# A nanobody against a DUF2288 family protein

The target is a DUF2288 family protein from Gammaproteobacteria, or possibly one domain of it: MTDDLSQLIAEEKAKILAQTALIDWPALEKFYAQGKIILVDQSVNLVDVAYHLTLNNDDVIEQLISAELLTREFNPQAKRWHETQQQVWCVVIKPWVLVQATKD

The starting binder is a nanobody (VHH), numbered sequentially along its chain rather than by an antibody scheme: EVQLQESGGGLVQAGGSLRLSCAASGSTFGIDLQGWYRQAPGKQREVVAVIFSSGSAGYVDSVKGRFTISRDNAKNTVYLQMNSLKPEDTAVYYCNVNYAYPDRPSEWGKGTLVTVSS

The site takes in the target's N-terminal helix, from T2 to K13, and the region from S43 to L69. There, helices present D48, H52, L55, V60, Q63, L64 and A67, while loops supply V44, N45, N57 and E68. The binder meets this surface with its three CDR loops and several framework residues.

Every structure and every effect on binding described here is computed, not measured. Each candidate is made from the best design so far, the incumbent, and compared with it. Mutations always refer to the binder.

## The three CDR loops

What does P102R do in CDR3? It is predicted to be beneficial, and the candidate becomes the incumbent. Proline rests against target L55, and so does arginine, whose long hydrocarbon stem suits a leucine neighbor. The only other difference is that binder L33 loses contact with target V60, so the contacts leave the gain unexplained.

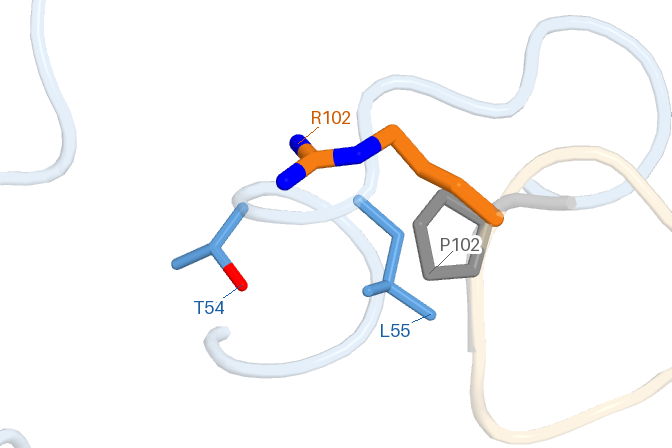
P102R is shown beside target T54 and L55, with the old side chain in gray, the new one in orange and target residues in blue. Throughout, dashed lines are the polar contacts of just the one model drawn; only those that persist from model to model count as bonds in the text.

How does S56G in CDR2 compare? It outperforms the incumbent in silico and is carried forward. Serine forms a hydrogen bond to the backbone of target N45, whereas glycine only grazes target S43 and V44. Elsewhere, binder F29 and F52 gain contact with target S6 and L64 respectively, and binder Y59 forms a backbone-to-backbone hydrogen bond with target A67. Binder V47 and N98 let go of target A67 and V60. A smaller, more flexible residue may allow CDR2 to settle more favorably.

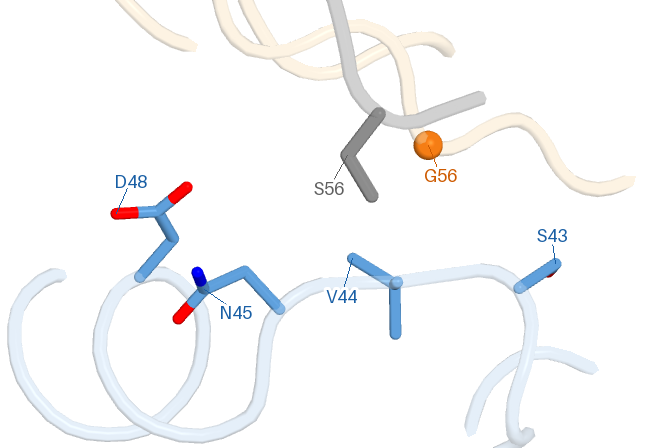
S56G is shown with target S43, V44, N45 and D48.

What happens with F29Q in CDR1? The mutation is predicted to be neutral, so the incumbent stays. Phenylalanine lies against T2, L5 and S6 of the target's first helix, while the polar glutamine reaches only T2. The ring's additional contacts apparently contribute little.

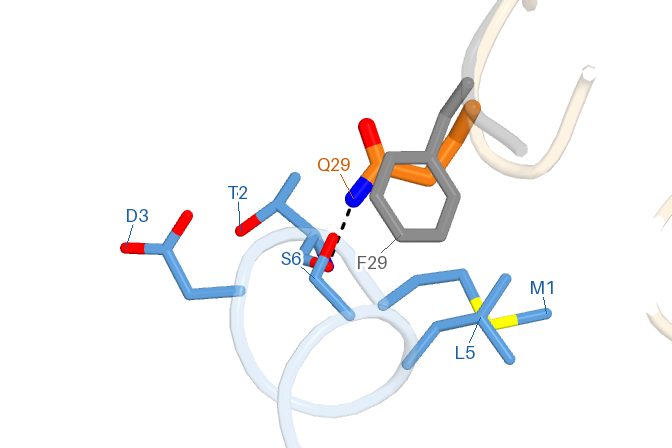
F29Q is shown with the target's N-terminal residues, including T2, L5 and S6.

How does F29Y+F52A+N98S, with one mutation in each CDR, fare? It is predicted to bind far worse and is dropped. In the incumbent, binder F29 touches the target's first helix, F52 covers target V44, D48, V49, H52 and L64, and N98 has no lasting partner. The candidate cannot be placed reliably on the target. Removing the broad ring at 52 is a plausible cause, but this combination cannot separate the three mutations.

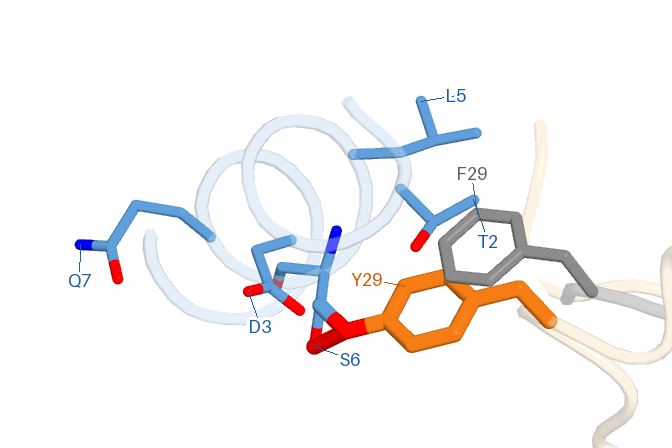
F29Y, one of the three mutations, is shown near target T2, L5 and S6.

What is the effect of G56H in CDR2? The candidate is far inferior by the score and is set aside. Histidine presses against target S43, V44 and N45, where glycine makes little contact, and binder L33, V47 and N96 also gain partners. However, binder F52 loses target V49 and H52, and the backbone bond from binder Y59 to target A67 disappears. The added bulk seems to shift CDR2 at the expense of more useful interactions.

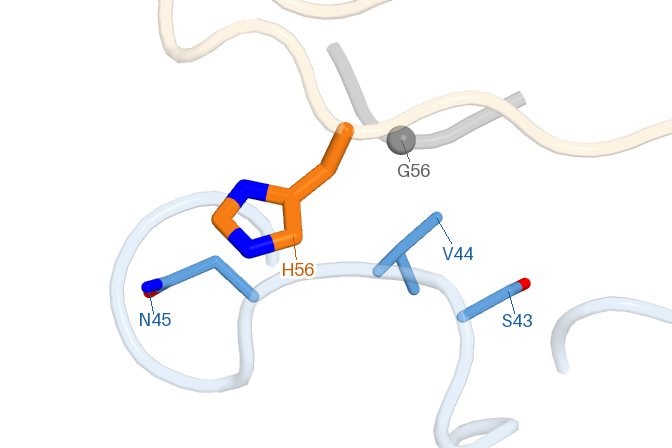
G56H is shown with target S43, V44 and N45.

What comes of G58V+N98Y+R102I, spread over CDR2 and CDR3? This combination is predicted to be strongly deleterious and is not kept. Beforehand, binder G58 skims target A67 and L69, N98 has no stable contact, and R102 both rests on target L55 and bonds to the backbone of target T54. Afterward, the model finds no dependable binding arrangement. Crowding at 58 or 98 and the loss of arginine's hydrogen bond are all possible reasons, and none can be singled out.

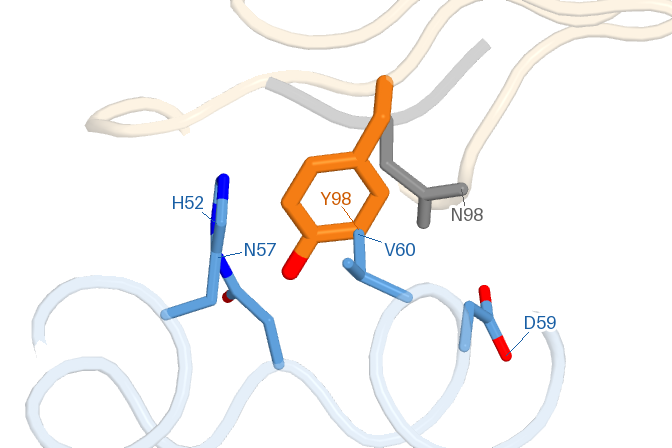
N98Y, one of the three mutations, is shown with target H52, N57, D59 and V60.

What about R102Y by itself? It underperforms in silico, and arginine stays. Tyrosine preserves the contact with target L55 but lacks the hydrogen bond to the T54 backbone. Since proline and tyrosine both touch L55 and both trail arginine, nonpolar contact is probably only part of the story. A flexible side chain with a hydrogen-donating tip appears to fit this spot better.

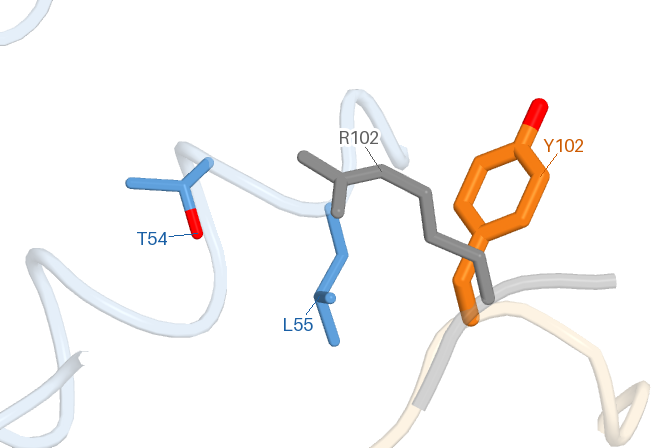
R102Y is shown with target T54 and L55.

Where does G30L+Y99N+D103G, in CDR1 and CDR3, lead? The candidate is predicted to bind more tightly, and all three mutations enter the incumbent. Positions 30 and 103 have no persistent target contact before or after, and either residue at 99 merely brushes target H52 and L55. Binder N98 gains a hydrogen bond to target Q63, but F29 loses target S6 and D32 approaches the like-charged target D48. The benefit may come indirectly from loop shape, and it cannot be assigned to any one mutation.

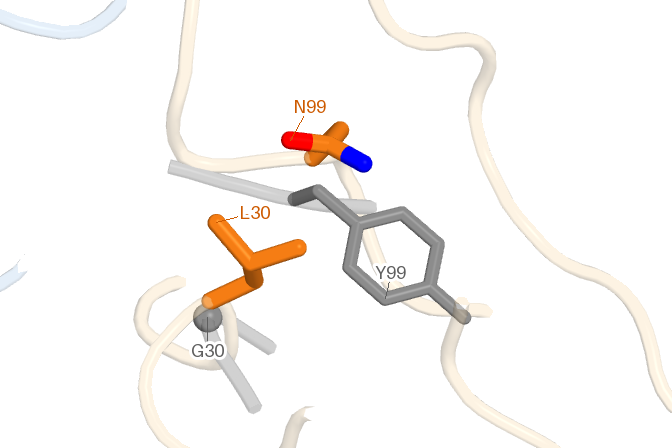
Y99N and G30L are shown, with no target residue close enough to be drawn.

## CDR2 and the target surface from S43 to A67

How does the interface respond to V50H? Predicted binding is far weaker, so valine remains. It sits against Q63 and A67 on a target helix, and with histidine in its place no trustworthy complex emerges. A larger, more polar ring probably fits poorly in a space suited to a compact hydrophobic side chain.

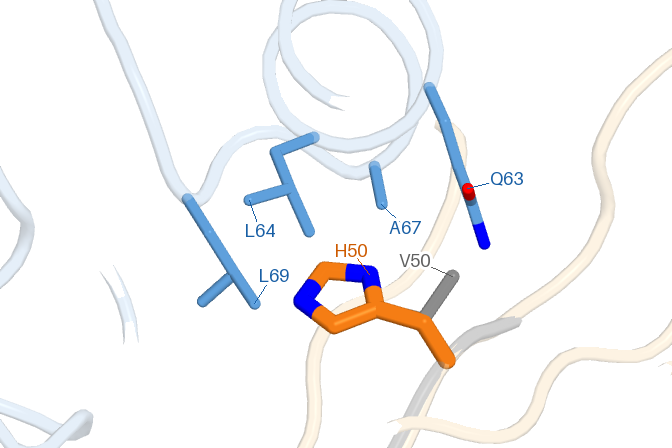
V50H is shown with target Q63, L64, A67 and L69, with the variant laid onto the earlier design's pose.

Does Y59M make a difference? It is about level with the incumbent by the score and is not adopted. Methionine keeps tyrosine's backbone-to-backbone hydrogen bond with target A67, and the neighboring binder V60 picks up contact with target S66. A bond between main chains needs no particular side chain, which likely explains the tolerance.

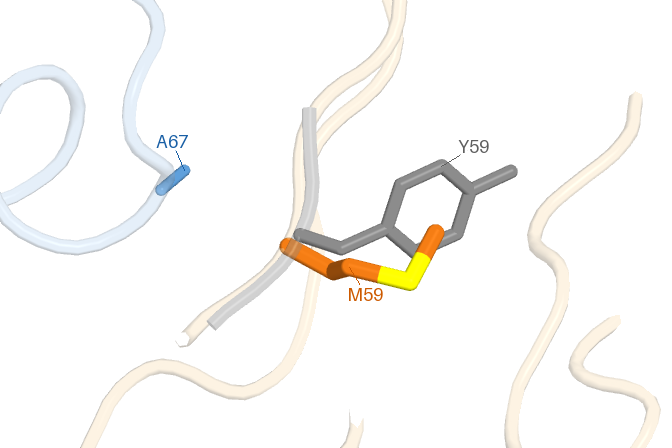
Y59M is shown with target A67.

What does S54Y bring? The candidate is predicted to bind worse and is discarded. Serine donates a hydrogen bond to target D48. Tyrosine gives that up, instead lying across target V44, N45 and D48 and bonding to the N45 backbone. The result suggests that a short hydroxyl side chain paired with the acidic D48 is worth more than a wider contact area.

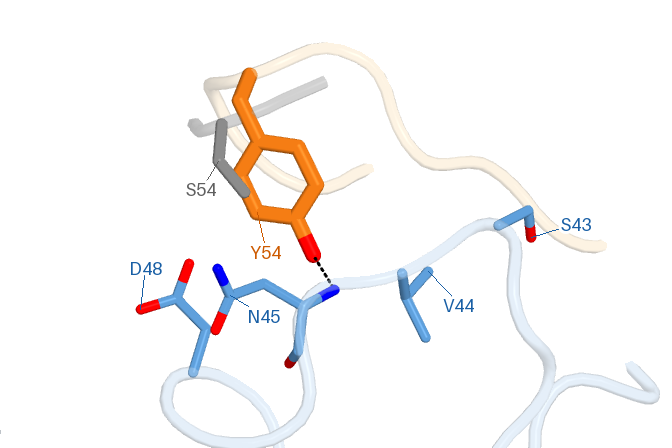
S54Y is shown with target S43, V44, N45 and D48.

How does G56P turn out? It is inferior by the score, and glycine is retained. Proline makes fuller contact with target S43 and V44, binder L30 reaches target L5, and binder D32 moves away from the like charge of target D48. Yet binder F52 loses target D48 and V49. Serine, histidine and proline all trail glycine here, so this position probably needs minimal bulk or glycine's backbone freedom.

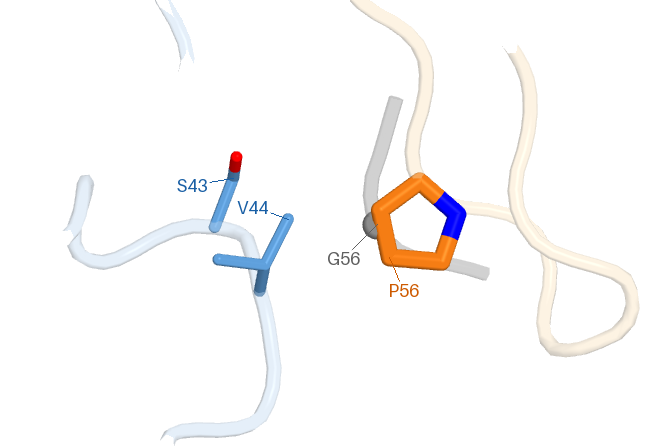
G56P is shown with target S43 and V44.

## CDR3, CDR1 and the target helices

What follows from N98V in CDR3? Predicted binding is essentially unchanged, and asparagine stays. Its amide forms a hydrogen bond to target Q63, which valine cannot make as it lightly touches target H52, V60 and Q63. That bond therefore looks dispensable, perhaps because water can satisfy the glutamine about as well.

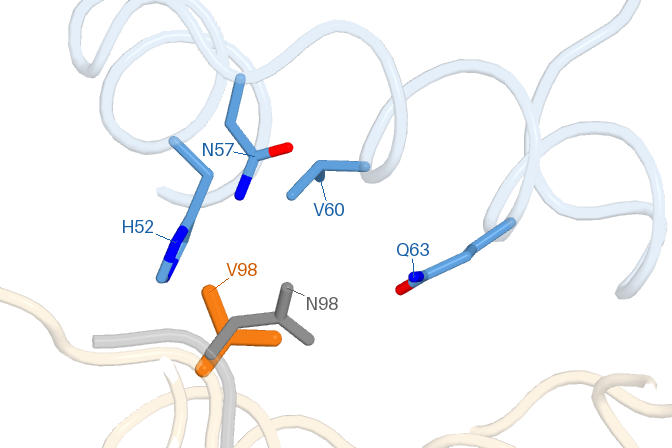
N98V is shown with target H52, N57, V60 and Q63.

How does S106L, farther along CDR3, perform? It is predicted to be deleterious and is left behind. Serine has no regular target partner, and leucine achieves only a glancing contact with target Q63. Meanwhile, binder R102 comes off target L55. The larger hydrophobic side chain may disturb the loop while finding little nonpolar surface in return.

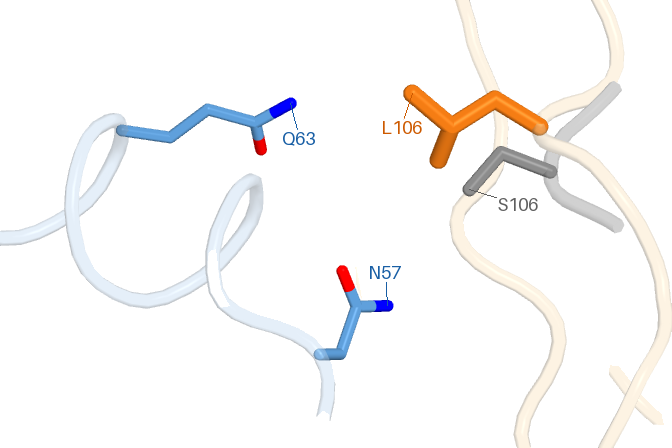
S106L is shown with target N57 and Q63.

What is the result of F29W in CDR1? It underperforms the incumbent in silico, so phenylalanine remains. Phenylalanine touches target T2 and L5, while tryptophan keeps only T2. Glutamine also lost L5 without a penalty, so that loss is an unlikely explanation. The bulkier ring may instead nudge the whole binder, since binder V50 loses target A67 and binder N98 loses its bond to target Q63.

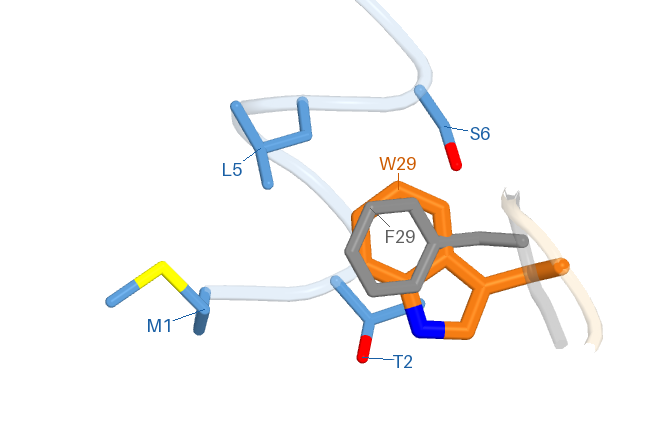
F29W is shown with target M1, T2, L5 and S6.

What changes with N96H at the base of CDR3? The candidate is superior by the score and takes over as incumbent. Both asparagine and histidine make only marginal contact with target Q63. Elsewhere, the backbones of binder Y101 and G103 gain hydrogen bonds to target N57, while framework Y37 loses its hydrogen bond and packing with target Q63. Histidine may act indirectly, positioning CDR3 so that its main chain meets the amide of N57.

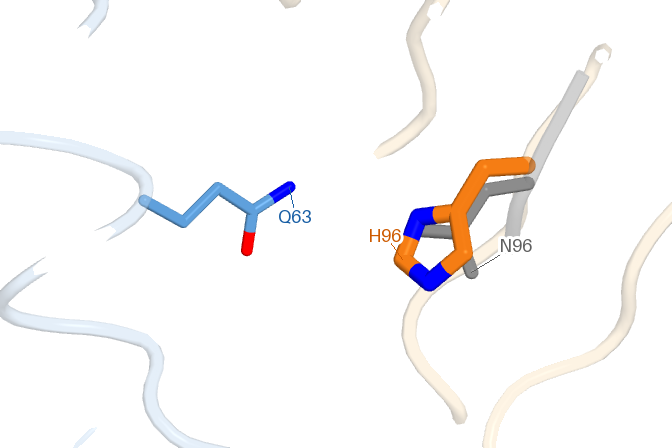
N96H is shown with target Q63.

What happens when G103D restores the starting residue? The effect is predicted to be neutral, and glycine is kept. Aspartate preserves the backbone hydrogen bond to target N57 and adds a main-chain bond with target L55. Both interactions use the binder's backbone, so the side chain seems to matter little in this setting.

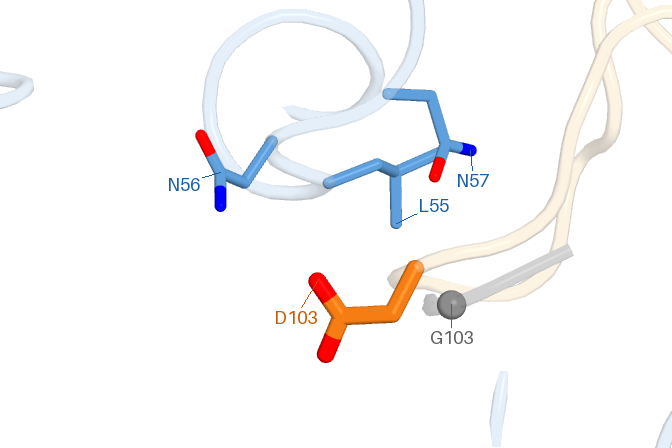
G103D is shown with target L55, N56 and N57.

## The patch around target L64

How does L33N in CDR1 affect the complex? It is predicted to bind far more weakly and is rejected. Leucine nestles against target H52 and L64, whereas the asparagine variant has no reliable modelled position on the target. The two side chains are broadly similar in shape, which points to polarity as the likely problem: an amide is costly to bury against leucine.

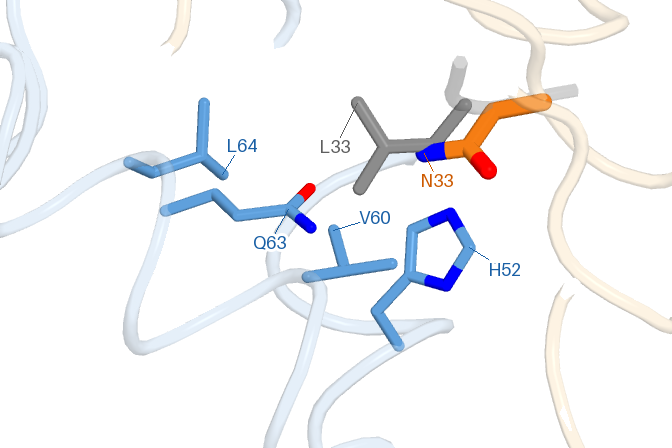
L33N is shown with target H52, V60, Q63 and L64.

And what does F52I do in CDR2? The candidate is far inferior by the score, and the incumbent holds. Phenylalanine spans target V44, D48, V49 and L64, while isoleucine reaches only V44. Hydrophobicity alone appears insufficient here, as a shorter, branched side chain cannot cover the same area as a flat ring.

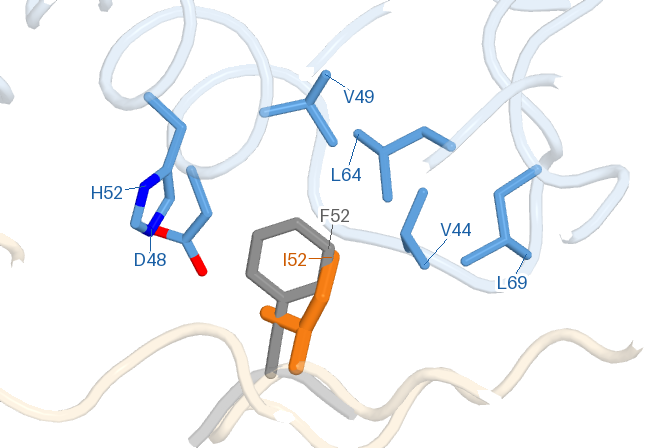
F52I is shown with target V44, D48, V49, H52, L64 and L69.

## What this target wants from a binder

The best design overall carries G30L+S56G+N96H+Y99N+P102R+D103G. It is predicted to bind far better than the starting nanobody, with a confidently modelled interface.

Its sequence is: EVQLQESGGGLVQAGGSLRLSCAASGSTFLIDLQGWYRQAPGKQREVVAVIFSSGGAGYVDSVKGRFTISRDNAKNTVYLQMNSLKPEDTAVYYCHVNNAYRGRPSEWGKGTLVTVSS

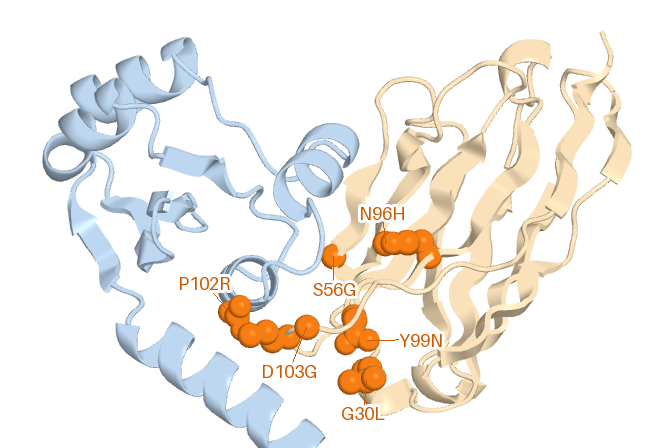
The final complex is shown with the target in pale blue, the binder in pale orange and the side chains that differ from the start as orange spheres.

The predictions favor a closely fitted hydrophobic center. Binder L33 supplies a nonpolar side chain against target H52 and L64, V50 a compact one against target Q63 and A67, and F52 an aromatic ring across target V44, D48, V49 and L64. Around this center, they favor serine at binder 54 to bond with target D48, and glycine at 56 beside the target's S43 and V44.

In CDR3, they favor arginine at 102 against target L55 and histidine at 96, which accompanies hydrogen bonds from the loop's backbone to target N57. Binder positions 59, 98 and 103 each tolerate the alternative tried singly, and 29 accepts glutamine. Salt bridges from binder D32 to target K13 and from binder K64 to target E68 are present in the model, but their value is untested.

The predictions argue against a polar residue at binder 33, a bulky polar one at 50, losing the ring at 52 and replacing glycine at 56. They also disfavor tryptophan at 29, tyrosine at 54 or 102 and leucine at 106. Added bulk at the rim tends to be unhelpful when it displaces contacts already in place.